# A minibinder against mAFB alternative from Neisseria

The starting design was a helical minibinder of 91 residues, modelled against mAFB alternative from Neisseria, possibly a single domain of that protein.

Target sequence: MSLTVDGEMAGGNRPPKSITSNSKADASTQPSLQAQLIGEQISSGHAYNKHVIRQQEFTDLNINSPADFARHIENIVSHPTNMKELPRGRTAYWDDKTGTIVIRDKNSDDGGTAFRPTSGKKYYDDL

Starting binder sequence: MSKEELLEYIEKAFKAKDGHSIVAFSLFSKHYVEKMSLKELEELLRNVKELEKEADRIEDEEEKKFMKDFLKDVREYVEERIEKLKKEAAQ

The predicted pose of the binder on its target:
């Protein structure tokens, strides 16, 4: 079976049919991978401690770990209700469903922030 | 924009409940910097550089970081816009 043995080195992946386990080039996931990396970067930075732990902004969404927060951010970046560009190459993503804003900042030490503004969508619209 | 006006803007933004320096900079850029003439940008740049020196005297570490981050963003963006406007005006 050439499917598994050829494809890898066990670093494998889950390629479909042509099939390989080493799909460094899962091109269909390139945007998804970017969103995943954004979520992981932001959730491992200051935003988790500030907005999830200290400010308790996400308890109703059952976000209880950095991994939960990373997935939440990834989902928003992948499927935002709205998004817009900000000065200096930053991007804001808005999610109506949860009232969450994600701001990606490639220039910051931890990639940006994510939080639920008190003024809701008006905060995003005013940006 | 005077140094005093700029400082007041920064202090209000820092005290805002949902304030982040990234957000404050984005709003400031959109509402002020992007509408400024070359002369206004040059004045702002001088005032930004002066406030950057004064920021080192702030005792509160969170406020200091907010102000330094905001001022760095403004300085770099203003420098880029000045350079662009000067190139557009050249010959």
């Amino acid at each position: 079976m050439s499917l598994t043995v050829d494809g890898e080195m066990a670093g494998g992946n889950r390629p479909p049919k042509s099939i390989t386990s080493n799909s460094k080039a899962d091109a269909s996931t390139q945007p998804s991978l970017q969103a995943q990396l954004i979520g992981e970067q932001i959730s491992s930075g200051h935003a988790y401690n500030k907005h999830v732990i200290r400010q308790q902004e996400f308890t109703d969404l059952n976000i209880n770990s950095p991994a939960d927060f990373a997935r939440h951010i990834e989902n928003i970046v992948s499927h935002p209700t709205n998004m817009k560009e900000l000065p200096r190459g930053r991007t804001a993503y808005w999610d109506d469903k949860t009232g969450t804003i994600v701001i990606r900042d490639k220039n910051s030490d931890d990639g940006g922030t994510a939080f639920r503004p008190t003024s809701g969508k008006k905060y995003y619209d005013d940006l | 924009m005077s140094k005093e006006e700029l400082l007041e803007y920064i202090e209000k933004a820092f005290k805002a409940k949902d304030g982040h320096s990234i957000v404050a900079f984005s709003l400031f850029s959109k509402h002020y910097v992007e509408k400024m003439s070359l002369k206004e940008l040059e004045e702002l740049l001088r005032n930004v550089k002066e406030l950057e020196k004064e920021a080192d005297r702030i005792e509160d570490e969170e406020e200091k970081k907010f102000m330094k981050d905001f001022l760095k963003d403004v300085r770099e963006y203003v420098e880029e816009r000045i350079e662009k406007l000067k190139k557009e005006a050249a010959q």

In the binder's loop before helix 2, Asp18 and His20 met a target surface that included His51, Phe115 and Tyr123. Helix 2 ran past the target's Pro87, Arg90 and terminal Leu127, while helix 4 presented Asp73 and Glu76 to the target's Arg88.

All structures were computed, and whether a change helped or hurt binding was a prediction that no experiment checked. Each step modified the best design so far, called the parent. Substitutions always refer to binder residues.

## Helices 2 and 4 along the target's arginines

The first step, Glu76Arg, replaced a helix 4 residue that lay against the target's Arg88 and formed a salt bridge with it. The change was predicted to be severely damaging. The variant could not be placed reliably on the target, plausibly because an attractive charge pair had become a repulsive one.

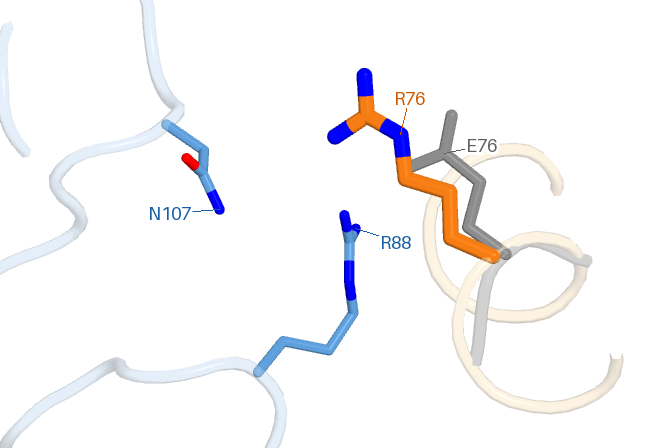
Glu76Arg overlaid on the parent's pose near Arg88 and Asn107, with the old side chain gray, the new one orange and target residues blue. In every panel, a dashed line is a polar contact in that particular model; only those that persist from model to model count as bonds in the text.

Next came Phe25Val with Glu76Asp. Phe25, on helix 2, rested on the target's Pro87 and Arg88, and Glu76 paired with Arg88. This variant underperformed badly in silico, and its position was uncertain. Valine offers less surface and favors helices less, while aspartate keeps the charge but shortens its reach. Either could have been responsible.

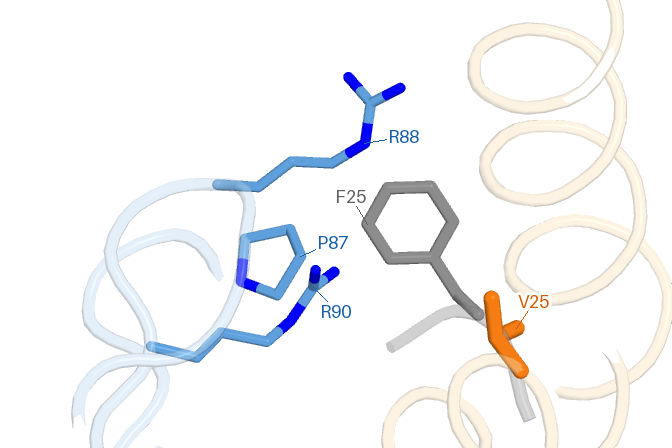
Phe25Val beside the target's Pro87, Arg88 and Arg90.

Lys30Phe and Asp73Trp were then made together. Lys30 hydrogen-bonded to the backbone of the target's Leu127, and Asp73 formed salt bridges with Arg88 and Arg90. The prediction was a large loss, with no dependable docking arrangement. Neither aromatic side chain could reproduce the charged group it replaced, although their separate costs remained unknown.

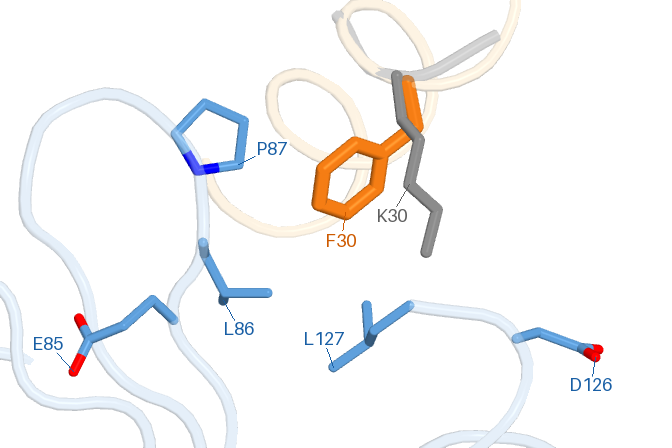
Lys30Phe overlaid on the parent's pose near the target's Pro87, Asp126 and Leu127.

## The loop before helix 2 and nearby helical positions

His20Met altered a loop residue that hydrogen-bonded to the target's His51 and nestled against it, Thr113 and Phe115. On its own, this substitution was predicted to be highly damaging, leaving the binding geometry unresolved. Methionine can fill space, but it lacks the flat ring and hydrogen-bonding nitrogens that probably suited this partly polar site.

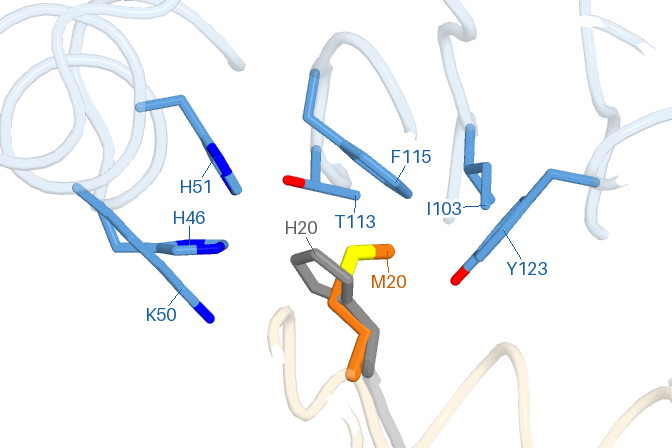
His20Met overlaid on the parent's pose among the target's His51, Thr113 and Phe115.

The following step combined Asp18Phe and Ser29Met. Asp18 touched the target's Pro117 and Tyr123, hydrogen-bonded to Thr118, and bonded through its own backbone to Tyr123. Ser29 sat against Pro87. The pair fell far below the parent in silico and gave no trustworthy complex. Lost polar bonding or added bulk could explain this.

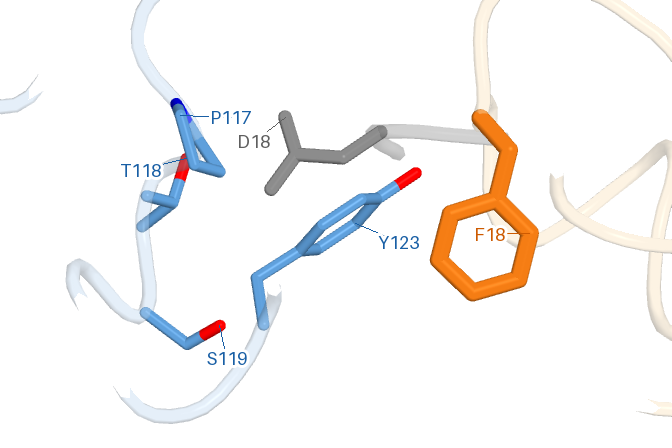
Asp18Phe overlaid on the parent's pose near the target's Pro117, Thr118 and Tyr123.

Lys17Leu and Glu34Ala changed the margins of the interface, where Lys17 only grazed the target's Thr118 and Glu34 only grazed Pro87. The variant underperformed in silico, and its placement was doubtful. Such faint original contacts did not explain the loss.

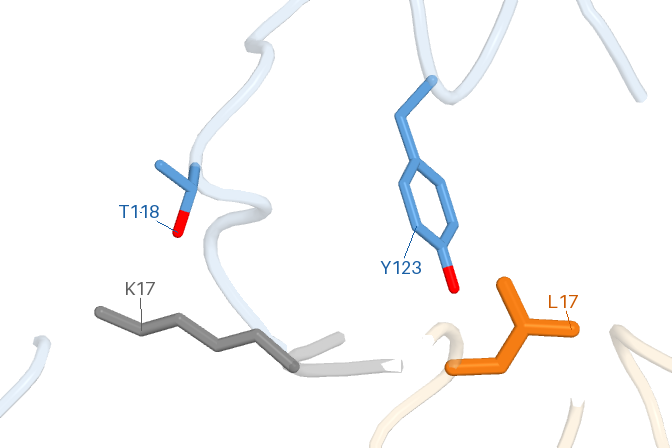
Lys17Leu overlaid on the parent's pose near the target's Thr118 and Tyr123.

Asp18Val changed only the loop aspartate, with its contacts to the target's Pro117, Thr118 and Tyr123. It was predicted to be very damaging, and no clear binding mode emerged. Valine is close to aspartate in size, which suggested that the carboxylate, or the loop shape it supported, mattered.

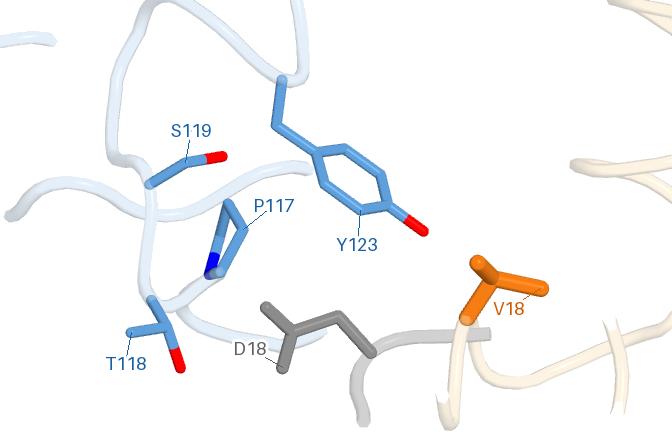
Asp18Val overlaid on the parent's pose beside the target's Pro117, Thr118 and Tyr123.

Lys17Thr was paired with His20Lys, altering both the glancing contact with the target's Thr118 and the ring that met His51, Thr113 and Phe115. The result underperformed by a wide margin in silico, without a settled orientation. Losing the histidine ring again was a likely cause, but the threonine's contribution could not be separated.

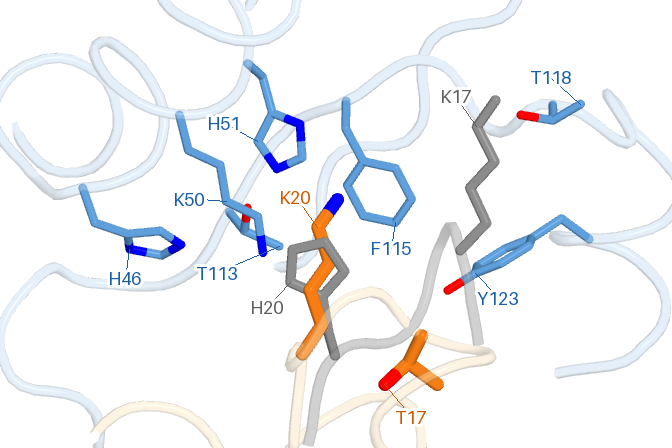
His20Lys and Lys17Thr overlaid on the parent's pose near the target's His51, Phe115 and Thr118.

## Around the target's Pro87 and Arg88, and the start of helix 2

Glu76Gly removed the side chain that paired with the target's Arg88. A large penalty was predicted, and the binder's location became uncertain. Glycine cannot form the salt bridge and also tends to loosen helices. Every replacement for Glu76 had lacked its combination of negative charge and reach.

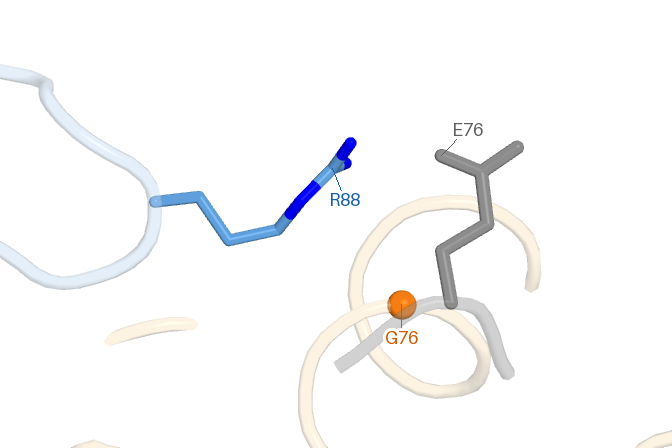
Glu76Gly overlaid on the parent's pose opposite the target's Arg88.

Phe25Leu and Ser29Glu changed neighboring turns of helix 2, where both old residues touched the target's Pro87 and Phe25 also touched Arg88. Together they were predicted to be damaging, with no reliable fit to the target. A larger, charged residue beside the nonpolar proline may have been unfavorable, but this step could not distinguish the substitutions.

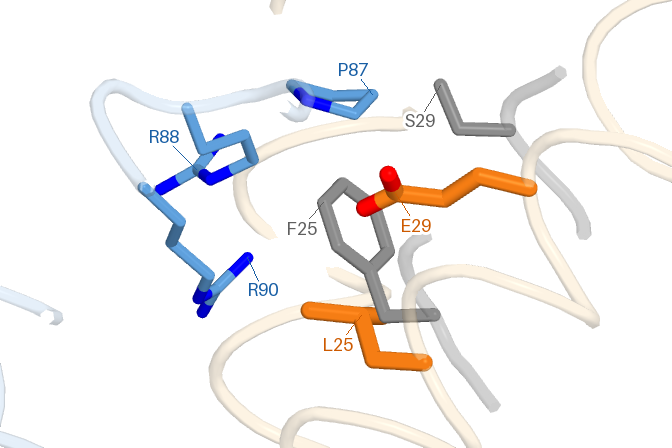
Phe25Leu and Ser29Glu near the target's Pro87, Arg88 and Arg90.

Ser21Pro changed a residue at the start of helix 2 that had no stable contact with the target. It was predicted to be strongly advantageous, and the variant became the parent. The proline made no stable contact either, and the binder's Ser29 lost touch with Pro87, so contacts did not explain the gain. Proline restricts the backbone and often suits a helix's first turn, where it may have steadied the adjoining binding loop.

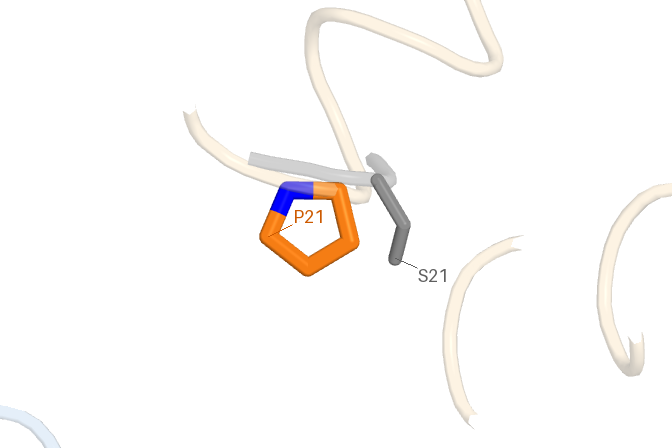
Ser21Pro, with no target residue close enough to be drawn.

In this new parent, Asp73Thr replaced the acid that bridged the target's Arg88 and Arg90. The variant underperformed heavily in silico and could not be docked convincingly. Threonine is small and polar, but its neutral hydroxyl was presumably a poor replacement for a carboxylate between two positive charges.

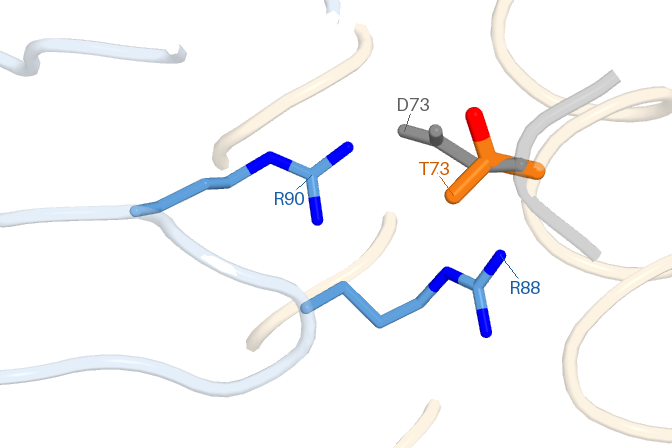
Asp73Thr beside the target's Arg88 and Arg90.

Phe25Leu returned, now with Ile58Met. Phe25 lay on the target's Pro87 and Arg88, whereas Ile58, in a loop, made no lasting target contact. This combination outperformed the parent in silico, and both substitutions were carried forward. Leu25 kept those contacts, and Met58 remained off the interface. An aromatic ring therefore seemed unnecessary at position 25, though neither substitution could be credited alone. The earlier loss with leucine may have reflected Ser29Glu or the absence of Pro21.

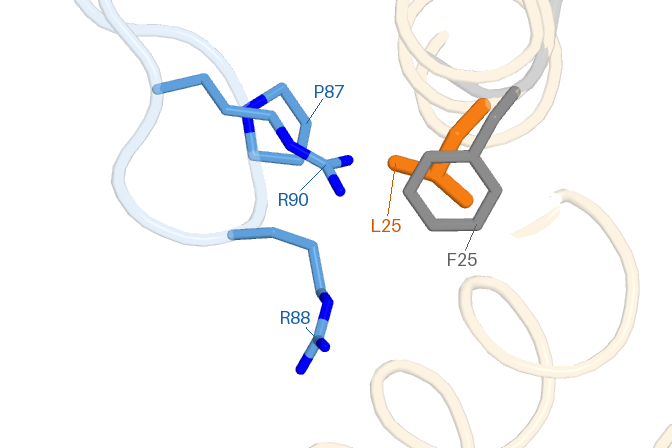
Phe25Leu against the target's Pro87 and Arg88, with Arg90 nearby.

Asp73Glu lengthened the acid paired with the target's Arg88 and Arg90 by one methylene group. The change was predicted to be severely damaging, and the complex was poorly defined. Since the charge was retained, the likely requirement was a carboxylate held at aspartate's particular distance from the helix.

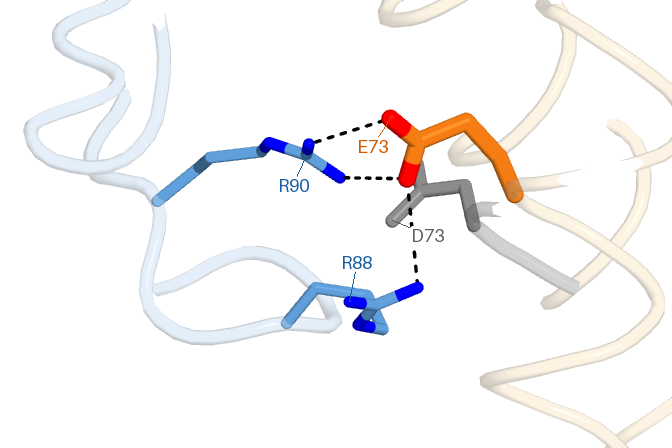
Asp73Glu near the target's Arg88 and Arg90.

## The binding loop, the contact with Leu127, and helix 3

Asp18Arg changed a residue that, in this parent, touched the target's Pro117 and Tyr123 and hydrogen-bonded to Tyr123 through its backbone. It underperformed greatly in silico, with no credible placement. The bonds to Thr118 were already absent from the parent, so they could not be the whole explanation. A short acidic side chain may have suited the loop's shape or the nearby target Lys50.

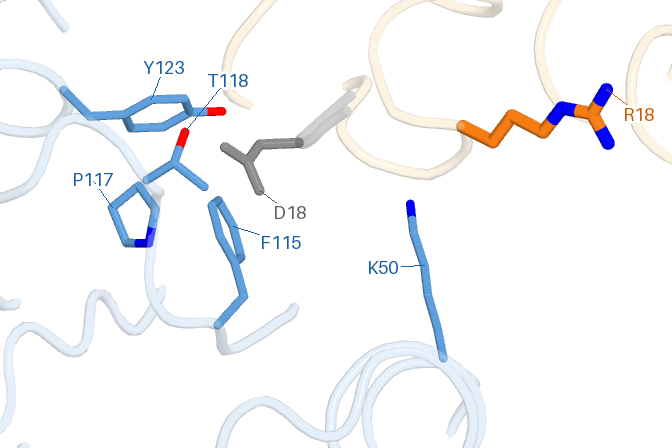
Asp18Arg overlaid on the parent's pose near the target's Lys50, Pro117 and Tyr123.

Gly19Asp came with Leu27Trp. Gly19 merely brushed the target's Lys50, and Leu27 leaned on Leu127. The pair was predicted to be highly damaging. Asp19 did form a salt bridge with Lys50 and hydrogen bonds with His46 and His51, but Trp27 held no stable contact. The binder also lost the hydrogen bonds from Asp18 to Tyr123 and from Lys30 to Asp126, along with Tyr77's contact with Pro87. Either substitution may have shifted the binder, at a cost that outweighed the new bonds.

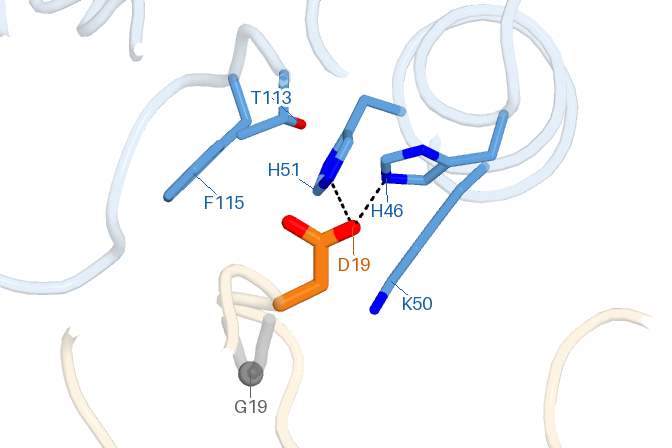
Gly19Asp among the target's His46, Lys50 and His51.

Asn47Thr altered a helix 3 residue with no persistent target contact. It was predicted to be advantageous and was kept. Thr47 also stayed clear of the target, but contacts shifted elsewhere. The binder's Lys17 left Thr118 and formed a backbone hydrogen bond with Gln55, and Val23 reached Phe115. Meanwhile, Asp18 lost its backbone bond to Tyr123, and Lys30 approached the like-charged Lys84. These mixed changes gave no clear explanation, though a subtle rearrangement within the binder was possible.

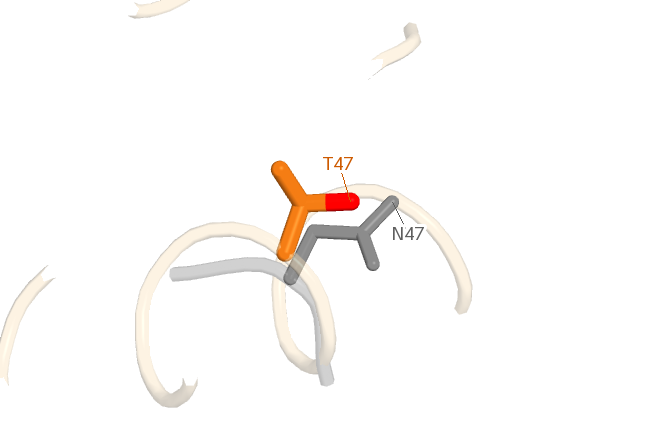
Asn47Thr, with no target residue near enough to be shown.

## The final interface

The best design carried Ser21Pro, Phe25Leu, Asn47Thr and Ile58Met. It far outperformed the starting design in silico, and its interface was predicted with confidence.

Final binder sequence: MSKEELLEYIEKAFKAKDGHPIVALSLFSKHYVEKMSLKELEELLRTVKELEKEADRMEDEEEKKFMKDFLKDVREYVEERIEKLKKEAAQ

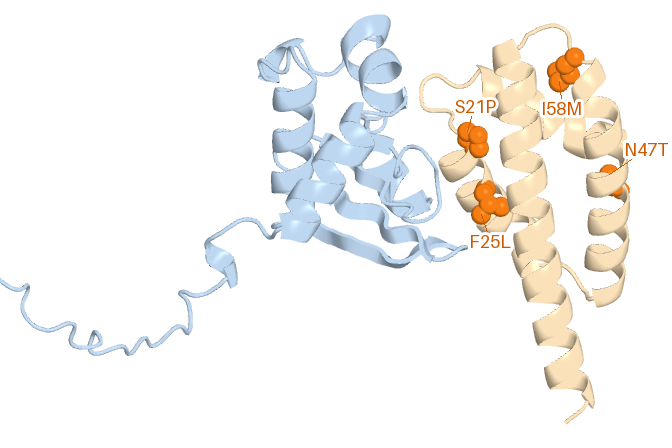
The final complex, with the target pale blue, the binder pale orange and side chains that differ from the start as orange spheres.

The predictions favored an acidic face on helix 4 opposite the target's Arg88 and Arg90. Binder position 73 called specifically for aspartate, and position 76 was best left as glutamate. In the final model, the binder's Glu80 also paired with Arg88, and Glu62 with Arg54.

Along helix 2, the models favored moderately sized hydrophobic side chains: Ile22 against the target's Arg90 and Ile103, Val23 against Phe115 and Tyr123, Leu25 against Pro87, and Leu27 against Leu127. The binder's Lys30 bonded to the backbone at the target's end. These positions were not tested singly, so their requirements were less certain.

In the loop, the predictions favored keeping Asp18 and His20, with Pro21 starting the helix. The loop's exact partners shifted, and His20 finished against the target's His46. The changes to avoid were removing, reversing or resizing the acids at 73 and 76, replacing Asp18 or His20, and, more tentatively, adding bulk at 27, 29 or 30. The predicted gains came from keeping these anchors while changing mostly residues that did not touch the target.